# Redesigning a minibinder against a Micrococcales regulator

The target is a predicted transcriptional regulator from Micrococcales.

Target sequence: MAVRRNRGELETSVLRILWSAERPLSARQIMDDFPAGAAPALTTMLTVLDRLVKKTTVTKISNGANGFVFAASAPESSFTADAMVSALSASSDRGAALLQFAGELDRQDIELLRSVLGTDEPSE

Starting binder sequence: MSLEELRELRRELDEAEEEVVRVLAKLLEIAEEAGDEEMEKLIDEFAERFYDAYLRFAREIERRKEAA

Modelled complex:
């Protein structure tokens, strides 16, 4: 395999940092949240952020004298839900896909779905 | 320099920063594909120096806008 930067891993790491942040972060602030020695170079960080902004996954916000800051455009849960819905929408048989998905859920996930979907009937 | 001229200059500075980053990203891809580690290092060093200068200029423009 030719030398490839772990671009997908880096994008995921950046998103996790932004999802955990209580406020938008600058490129250098995002770099500071990587483990020691694991942060990418500034050029690489700016490139990843530009790509995420173009995908509308990250929002670029003017920060006056401090340049730009970045925030995730949606919470992690919304990002995950959108991915799940997109996969379901691509299916030629949504009912079959849902049945297979439901069959793969563990008990904890089933209980969570029940609490959300059936909030009107938890006490019969 | 007037407040309006300072606002225009700031917009121009931000546009230049975006273009420089875009070009450096393309050059970095080329260097990585070629395995040219010396070019990768040069690009990273340039980006560091450029970005620091950009922030310094942005700060100076904002200071002048406050004084206008």
């Amino acid at each position: 395999m030719a030398v490839r930067r772990n671009r997908g891993e880096l994008e995921t790491s950046v998103l996790r940092i932004l999802w955990s942040a209580e406020r938008p972060l600058s490129a250098r602030q995002i770099m500071d949240d990587f483990p020691a020695g694991a942060a990418p170079a500034l050029t690489t960080m700016l490139t990843v952020l530009d790509r995420l902004v173009k995908k509308t996954t990250v929002t670029k916000i003017s920060n006056g004298a401090n340049g730009f800051v970045f925030a995730a455009s949606a919470p992690e849960s919304s990002f995950t839900a959108d991915a799940m819905v997109s996969a379901l929408s691509a299916s030629s048989d949504r009912g079959a896909a849902l049945l297979q998905f439901a069959g793969e859920l563990d008990r904890q996930d089933i209980e969570l779905l029940r609490s959300v979907l059936g909030t009107d009937e938890p006490s019969e | 320099m007037s407040l309006e001229e300072l606002r225009e200059l700031r917009r121009e500075l931000d546009e230049a920063e975006e273009e420089v980053v875009r070009v450096l990203a393309k050059l970095l891809e080329i260097a990585e594909e070629a395995g040219d580690e010396e070019m990768e290092k040069l690009i990273d060093e340039f980006a560091e120096r450029f970005y620091d200068a950009y922030l310094r200029f942005a700060r100076e423009i904002e200071r002048r806008k406050e004084a206008a």

All structures and binding effects described here are computed predictions, not laboratory measurements.

1. What do E29D, E40M and L55I do to the starting binder? Computed binding stays level, so the start remains the working design. Binder Asp29 forms a salt bridge with target Arg7, which Glu29 only grazed, but Ile55 loses Leu55's packing against target Asn66. These effects may cancel. Position 40 has no lasting target contact either way.

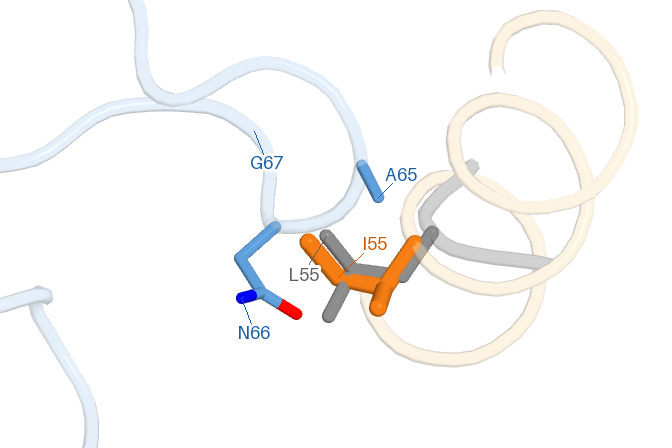
L55I near target Ala65, Asn66 and Gly67, with the old side chain gray, the new one orange and target residues blue. The close-ups each come from a single predicted structure, whose polar contacts are dashed; some don't hold up in repeat predictions, and the text doesn't count them.

2. How does the binder fare with V21A, D44E and E48R? The predicted loss is large, and no reliable bound structure emerges. In the working design, Val21 rests on target Leu46, Asp44 hydrogen-bonds to target Thr43, and Glu48 pairs with target Arg28. Shrinking the first, lengthening the second or reversing the third's charge could each contribute.

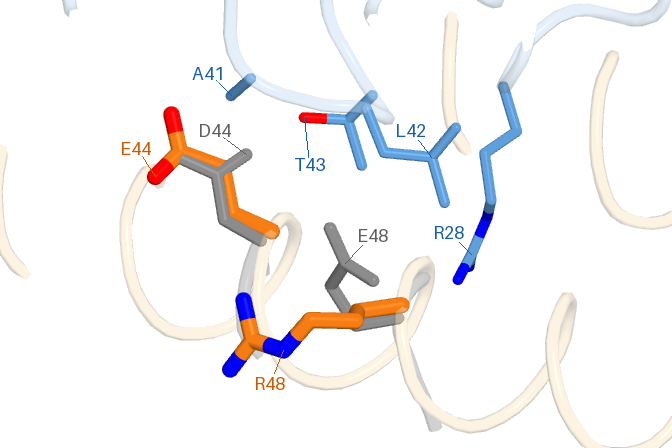
D44E and E48R with target Arg28, Ala41, Leu42 and Thr43.

3. What follows from E32D, E40D and Y51E? The set is expected to hurt, and the binder's placement becomes uncertain. Binder Glu32 and Glu40 have little or no target contact, whereas Tyr51 lies against target Arg28, Leu42 and Leu46. Trading that ring for a charge beside two leucines is the likeliest cause, though it is not isolated.

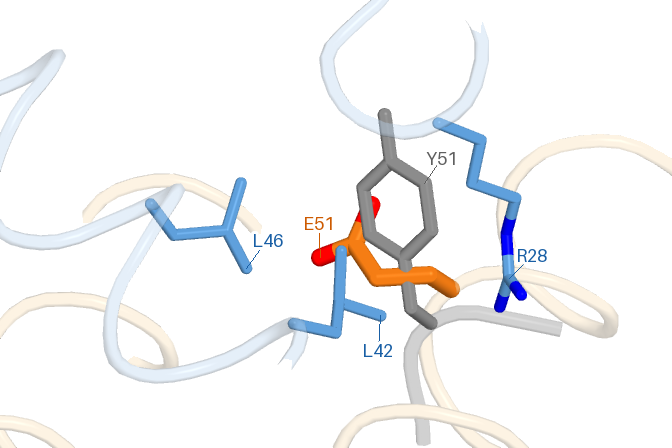
Y51E with target Arg28, Leu42 and Leu46.

4. What is the effect of R10W, D14N and E62K? Computed binding goes down sharply, with no dependable model of the complex. Binder Arg10 hydrogen-bonds to the backbone of target Gly64, Asp14 touches target Phe68, and Glu62 lies against target Gly64 and Ala65. All three replacements alter charge along this stretch, and none can be singled out.

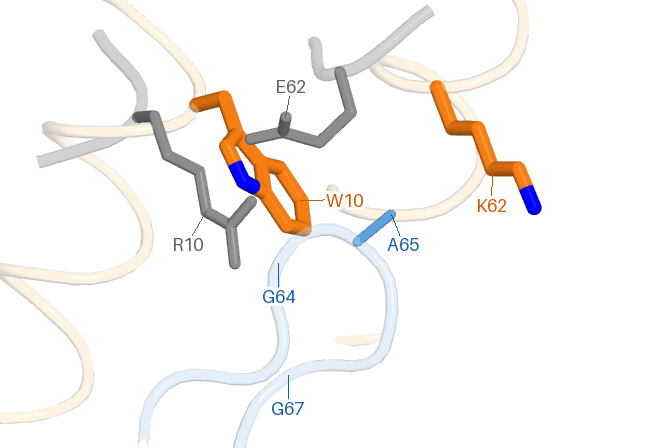
R10W and E62K with target Gly64, Ala65 and Gly67.

5. How do L55R and A58R perform? They are computed to be strongly unfavorable, leaving the binding arrangement unresolved. Binder Leu55 sits against target Asn66, while Ala58 just reaches target Gly64 and Ala65. Two long, charged side chains may crowd this turn of the target.

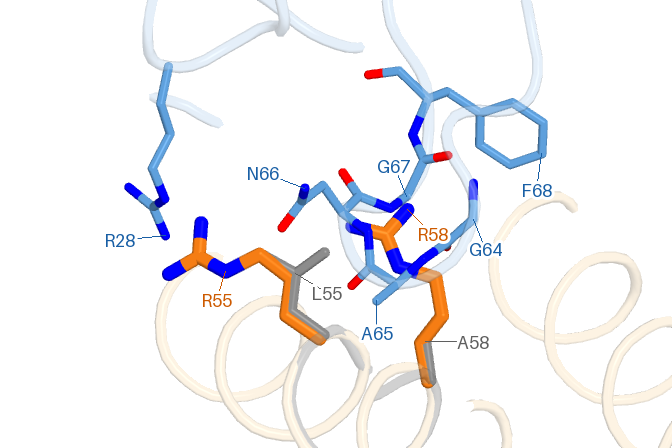
A58R and L55R, laid onto the earlier design's pose, with target Arg28, Gly64, Ala65, Asn66, Gly67 and Phe68.

6. What does E48R do alone? It brings a predicted loss, milder than in step 2, again without a trustworthy complex. Binder Glu48 forms a salt bridge with target Arg28 and packs against target Leu42. Arginine would put two positive charges together, so repulsion probably takes the place of attraction.

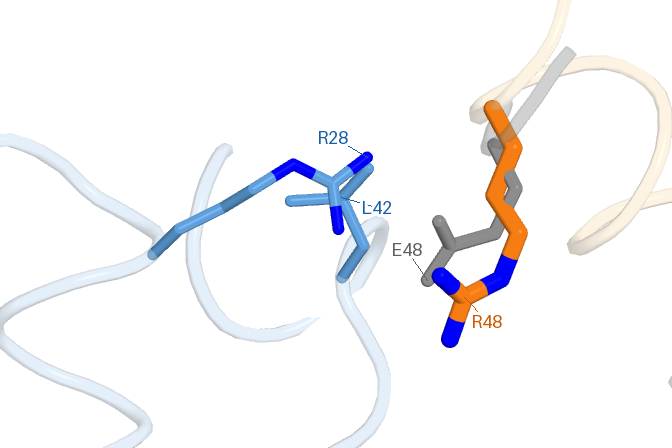
E48R with target Arg28 and Leu42.

7. What happens with D14F? It is expected to hurt greatly, and the binder has no well-defined position. Binder Asp14 touches target Phe68, but an aromatic neighbor does not guarantee room for another ring. The site probably suits a small polar side chain.

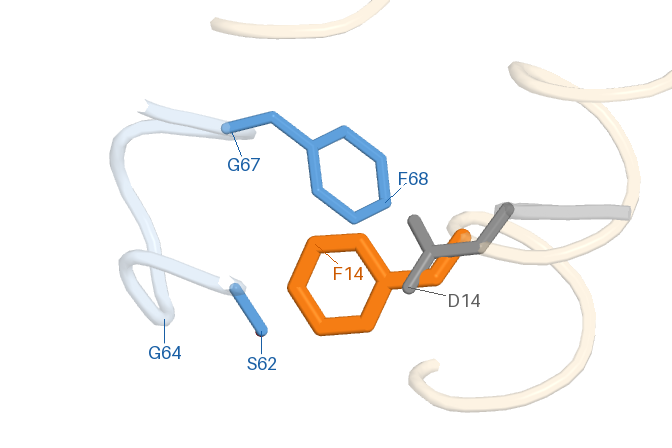
D14F with target Ser62, Gly64, Gly67 and Phe68.

8. How does A47S compare with the working design? Predicted binding is essentially unchanged, and the replacement is not kept. Binder Ala47 packs against target Thr43, whereas Ser47 hydrogen-bonds to it. A new hydrogen bond may only repay the cost of taking its polar groups out of water.

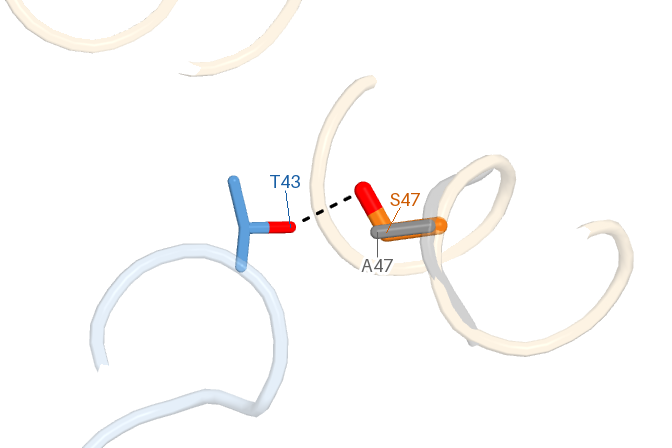
A47S with target Thr43.

9. What comes of E29A and A58D? Computed binding goes down, and the modelled complex is unreliable. Binder Ala29 gives up a faint contact with target Arg7, while Asp58 puts a charge where alanine skimmed target Gly64 and Ala65. As in step 5, position 58 may lack room, but neither step tests it alone.

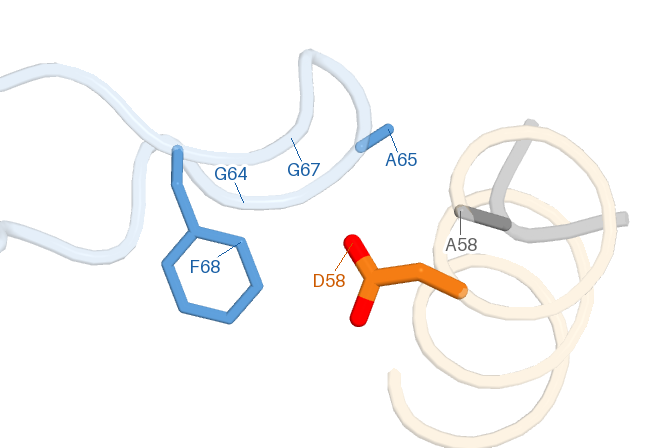
A58D with target Gly64, Ala65, Gly67 and Phe68.

10. Where do I43V and D44N leave the binder? The pair is computed to be neutral and is set aside. Binder position 43 still only brushes target Thr43, and Asn44 keeps Asp44's hydrogen bond to that threonine, suggesting that the charge is dispensable. Elsewhere, binder Leu55 loses its contact with target Asn66.

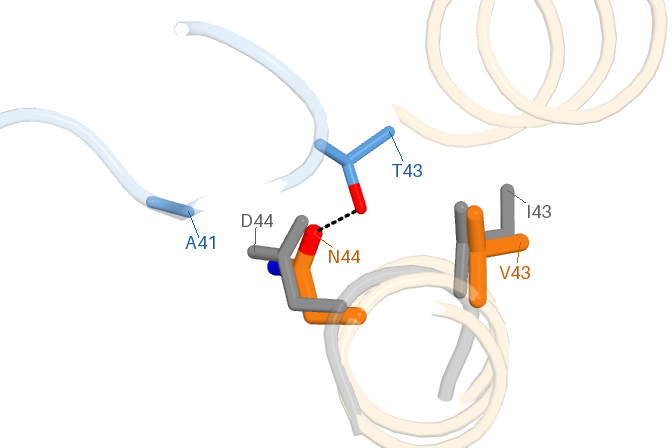
D44N and I43V with target Ala41 and Thr43.

11. What does F50M do? It gives a predicted gain and enters the working design. Neither Phe50 nor Met50 of the binder makes steady contact with the target, so contacts do not explain the result. Flexible methionine might let the binder's two helices settle differently.

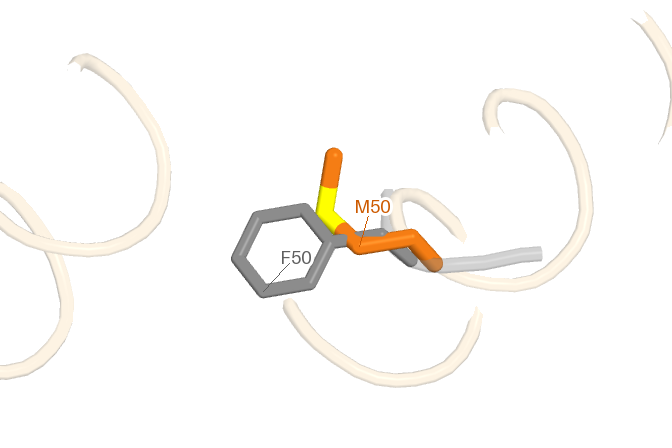
F50M, with no target residue close enough to draw.

12. What do E18T, E29D and I43L do to this design? They are computed to be favorable, and all three carry forward. Binder Thr18 hydrogen-bonds to target Lys60 in place of Glu18's salt bridge, and binder Glu17 picks up a bridge to that lysine. Asp29 retains the bridge to target Arg7 that Glu29 now makes. Leu43 adds a backbone hydrogen bond to target Thr43, where Ile43 had no lasting contact. Binder Asp14 also gains a hydrogen bond to target Ser62, and Arg10 packs against target Gly64. The credit belongs to the set.

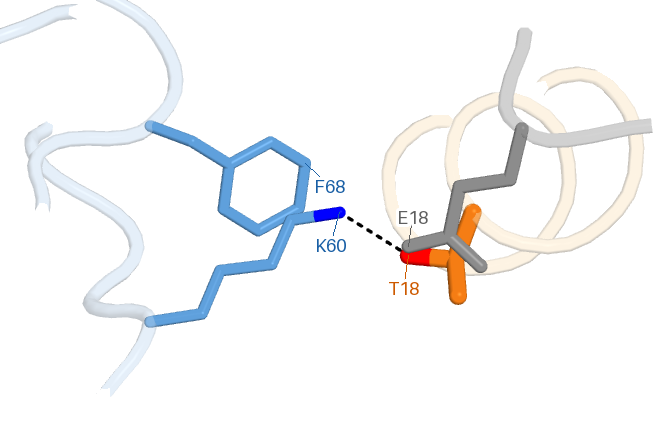
E18T with target Lys60 and Phe68.

13. How does A25T fare? Computed binding holds steady, and the working design stands. Binder Thr25 keeps alanine's contact with target Thr47, reaches target Arg51 and hydrogen-bonds to target Asp50. However, binder Arg22 loses its salt bridge to Asp50, so one interaction may simply substitute for another.

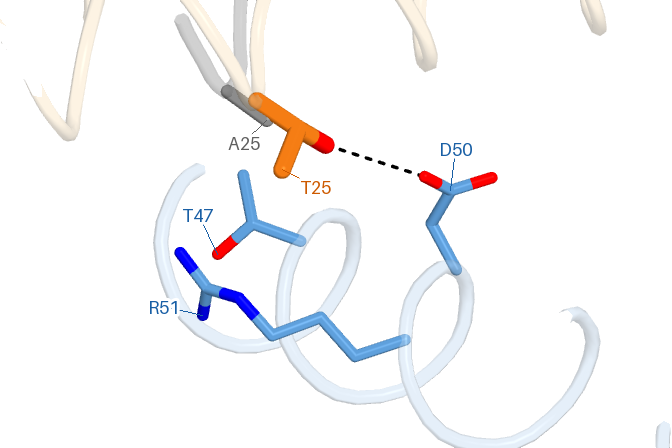
A25T with target Thr47, Asp50 and Arg51.

14. What about A25T together with E33D? No real change is predicted, and neither is adopted. Here binder Thr25 contacts only target Thr47, as alanine does, and position 33 stays out of the interface. Binder Glu17 loses its bridge to target Lys60. Threonine's extra contacts in step 13 thus seem easily lost.

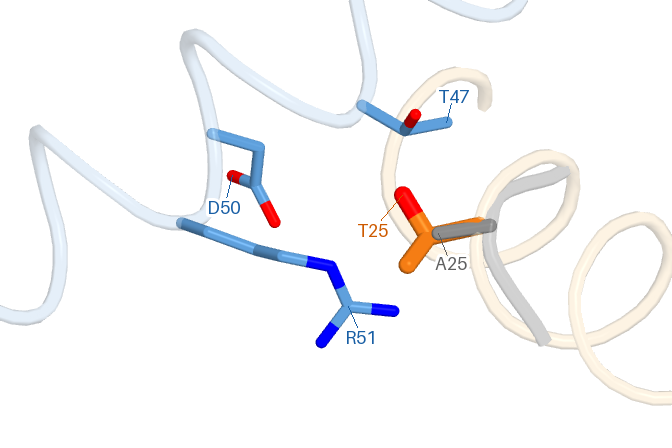
A25T, in the variant with E33D, beside target Thr47, Asp50 and Arg51.

15. What is the effect of K41R? It is expected neither to help nor to hurt, so binder Lys41 stays. Both side chains are positive and neither engages the target steadily, which fits the flat result.

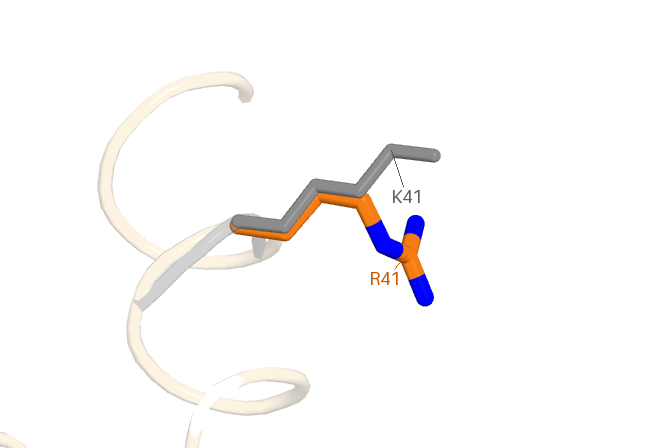
K41R, with no target residue near enough to show.

16. How does A25T perform alongside L28V? Computed binding goes up, and both join the working design. Binder Thr25 contacts target Thr47, Asp50 and Arg51 as in step 13, while Val28 rests on target Thr47 instead of Leu28's partner, Thr43. Binder Arg22 loses its bridge to target Asp50 but also escapes a close approach to the like charge of target Lys54. Since A25T alone is neutral, L28V appears to make the difference, at least beside Thr25, perhaps because shorter valine fits the target helix more closely.

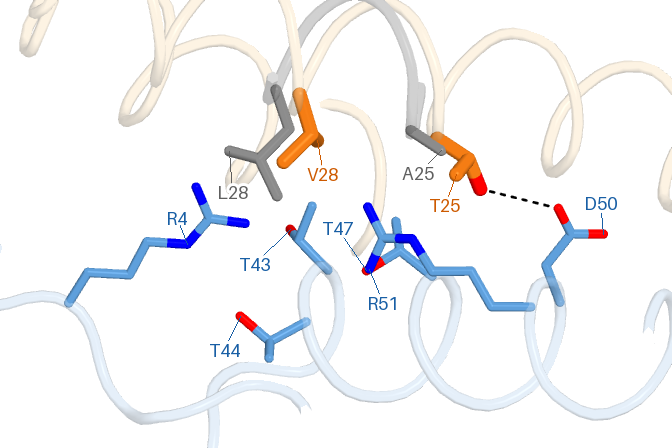
A25T and L28V with target Arg4, Thr43, Thr44, Thr47, Asp50 and Arg51.

17. What follows from L24D and Y54F? A large loss is predicted. Binder Asp24 hardly reaches target Thr43, which Leu24 packs against, and Phe54 loses Tyr54's contacts with target Gly67 and Phe68. Binder Thr25 also loses its hydrogen bond to target Asp50, though Arg10 gains one to the backbone of target Gly67. Either replacement could be responsible, since both give up packing.

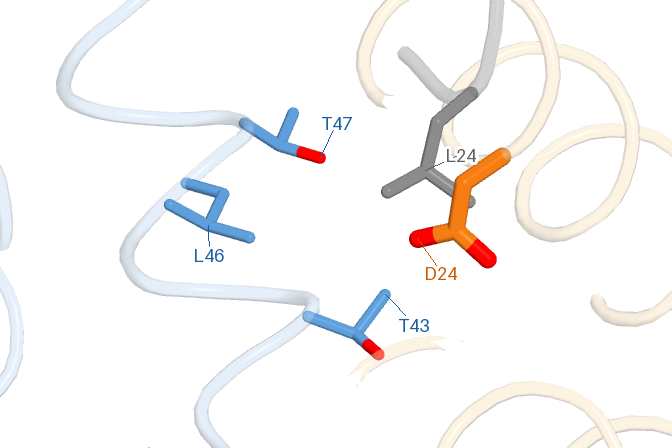
L24D with target Thr43, Leu46 and Thr47.

18. How do L24D, L43V and Y51F fare? They are computed to be very unfavorable, and no credible complex results. In the working design, Leu24 packs against target Thr43, Leu43 grazes it, and Tyr51 covers target Arg28, Leu42 and Leu46. L24D is shared with step 17, which casts suspicion on a charge at this nonpolar position, but it is never tested alone.

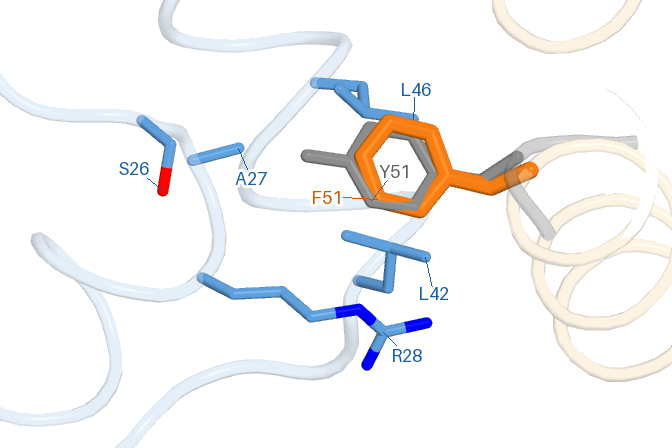
Y51F with target Ser26, Ala27, Arg28, Leu42 and Leu46.

The best design comes from step 16 and carries E18T, A25T, L28V, E29D, I43L and F50M. Its interface is modelled with confidence, and its predicted binding is far better than the start's.

Final binder sequence: MSLEELRELRRELDEAETEVVRVLTKLVDIAEEAGDEEMEKLLDEFAERMYDAYLRFAREIERRKEAA

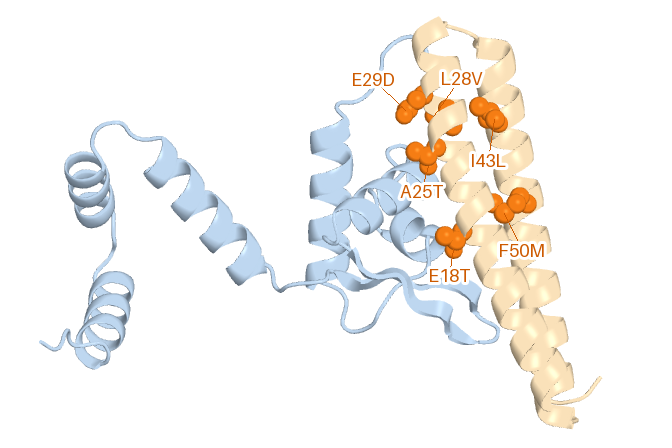
The whole final complex, with the target pale blue, the binder pale orange and side chains that differ from the start as orange spheres.

What does this target want from a binder? Along the target helix bearing Leu42, Thr43, Leu46 and Thr47, the predictions favor uncharged packing from binder Val21, Leu24, Thr25, Val28, Ala47 and Tyr51. Target Thr43 also takes a hydrogen bond from binder position 44, where aspartate or asparagine serves. Away from the interface, methionine is preferred to phenylalanine at binder position 50.

Around that center, the favored design meets positive charges with acids: binder Glu48 and Asp52 at target Arg28, Asp29 at target Arg7 and Arg51, and Glu17, assisted by Thr18, at target Lys60. Binder Arg10, Asp14, Tyr54, Arg59 and Glu62 line the target's strands and turn from Ser62 to Phe68.

The predictions argue most directly against arginine at binder position 48 and phenylalanine at 14. Less certainly, because the evidence comes from combined replacements, they discourage charges at binder positions 24, 51, 55 and 58, and the loss of either tyrosine at 51 or 54.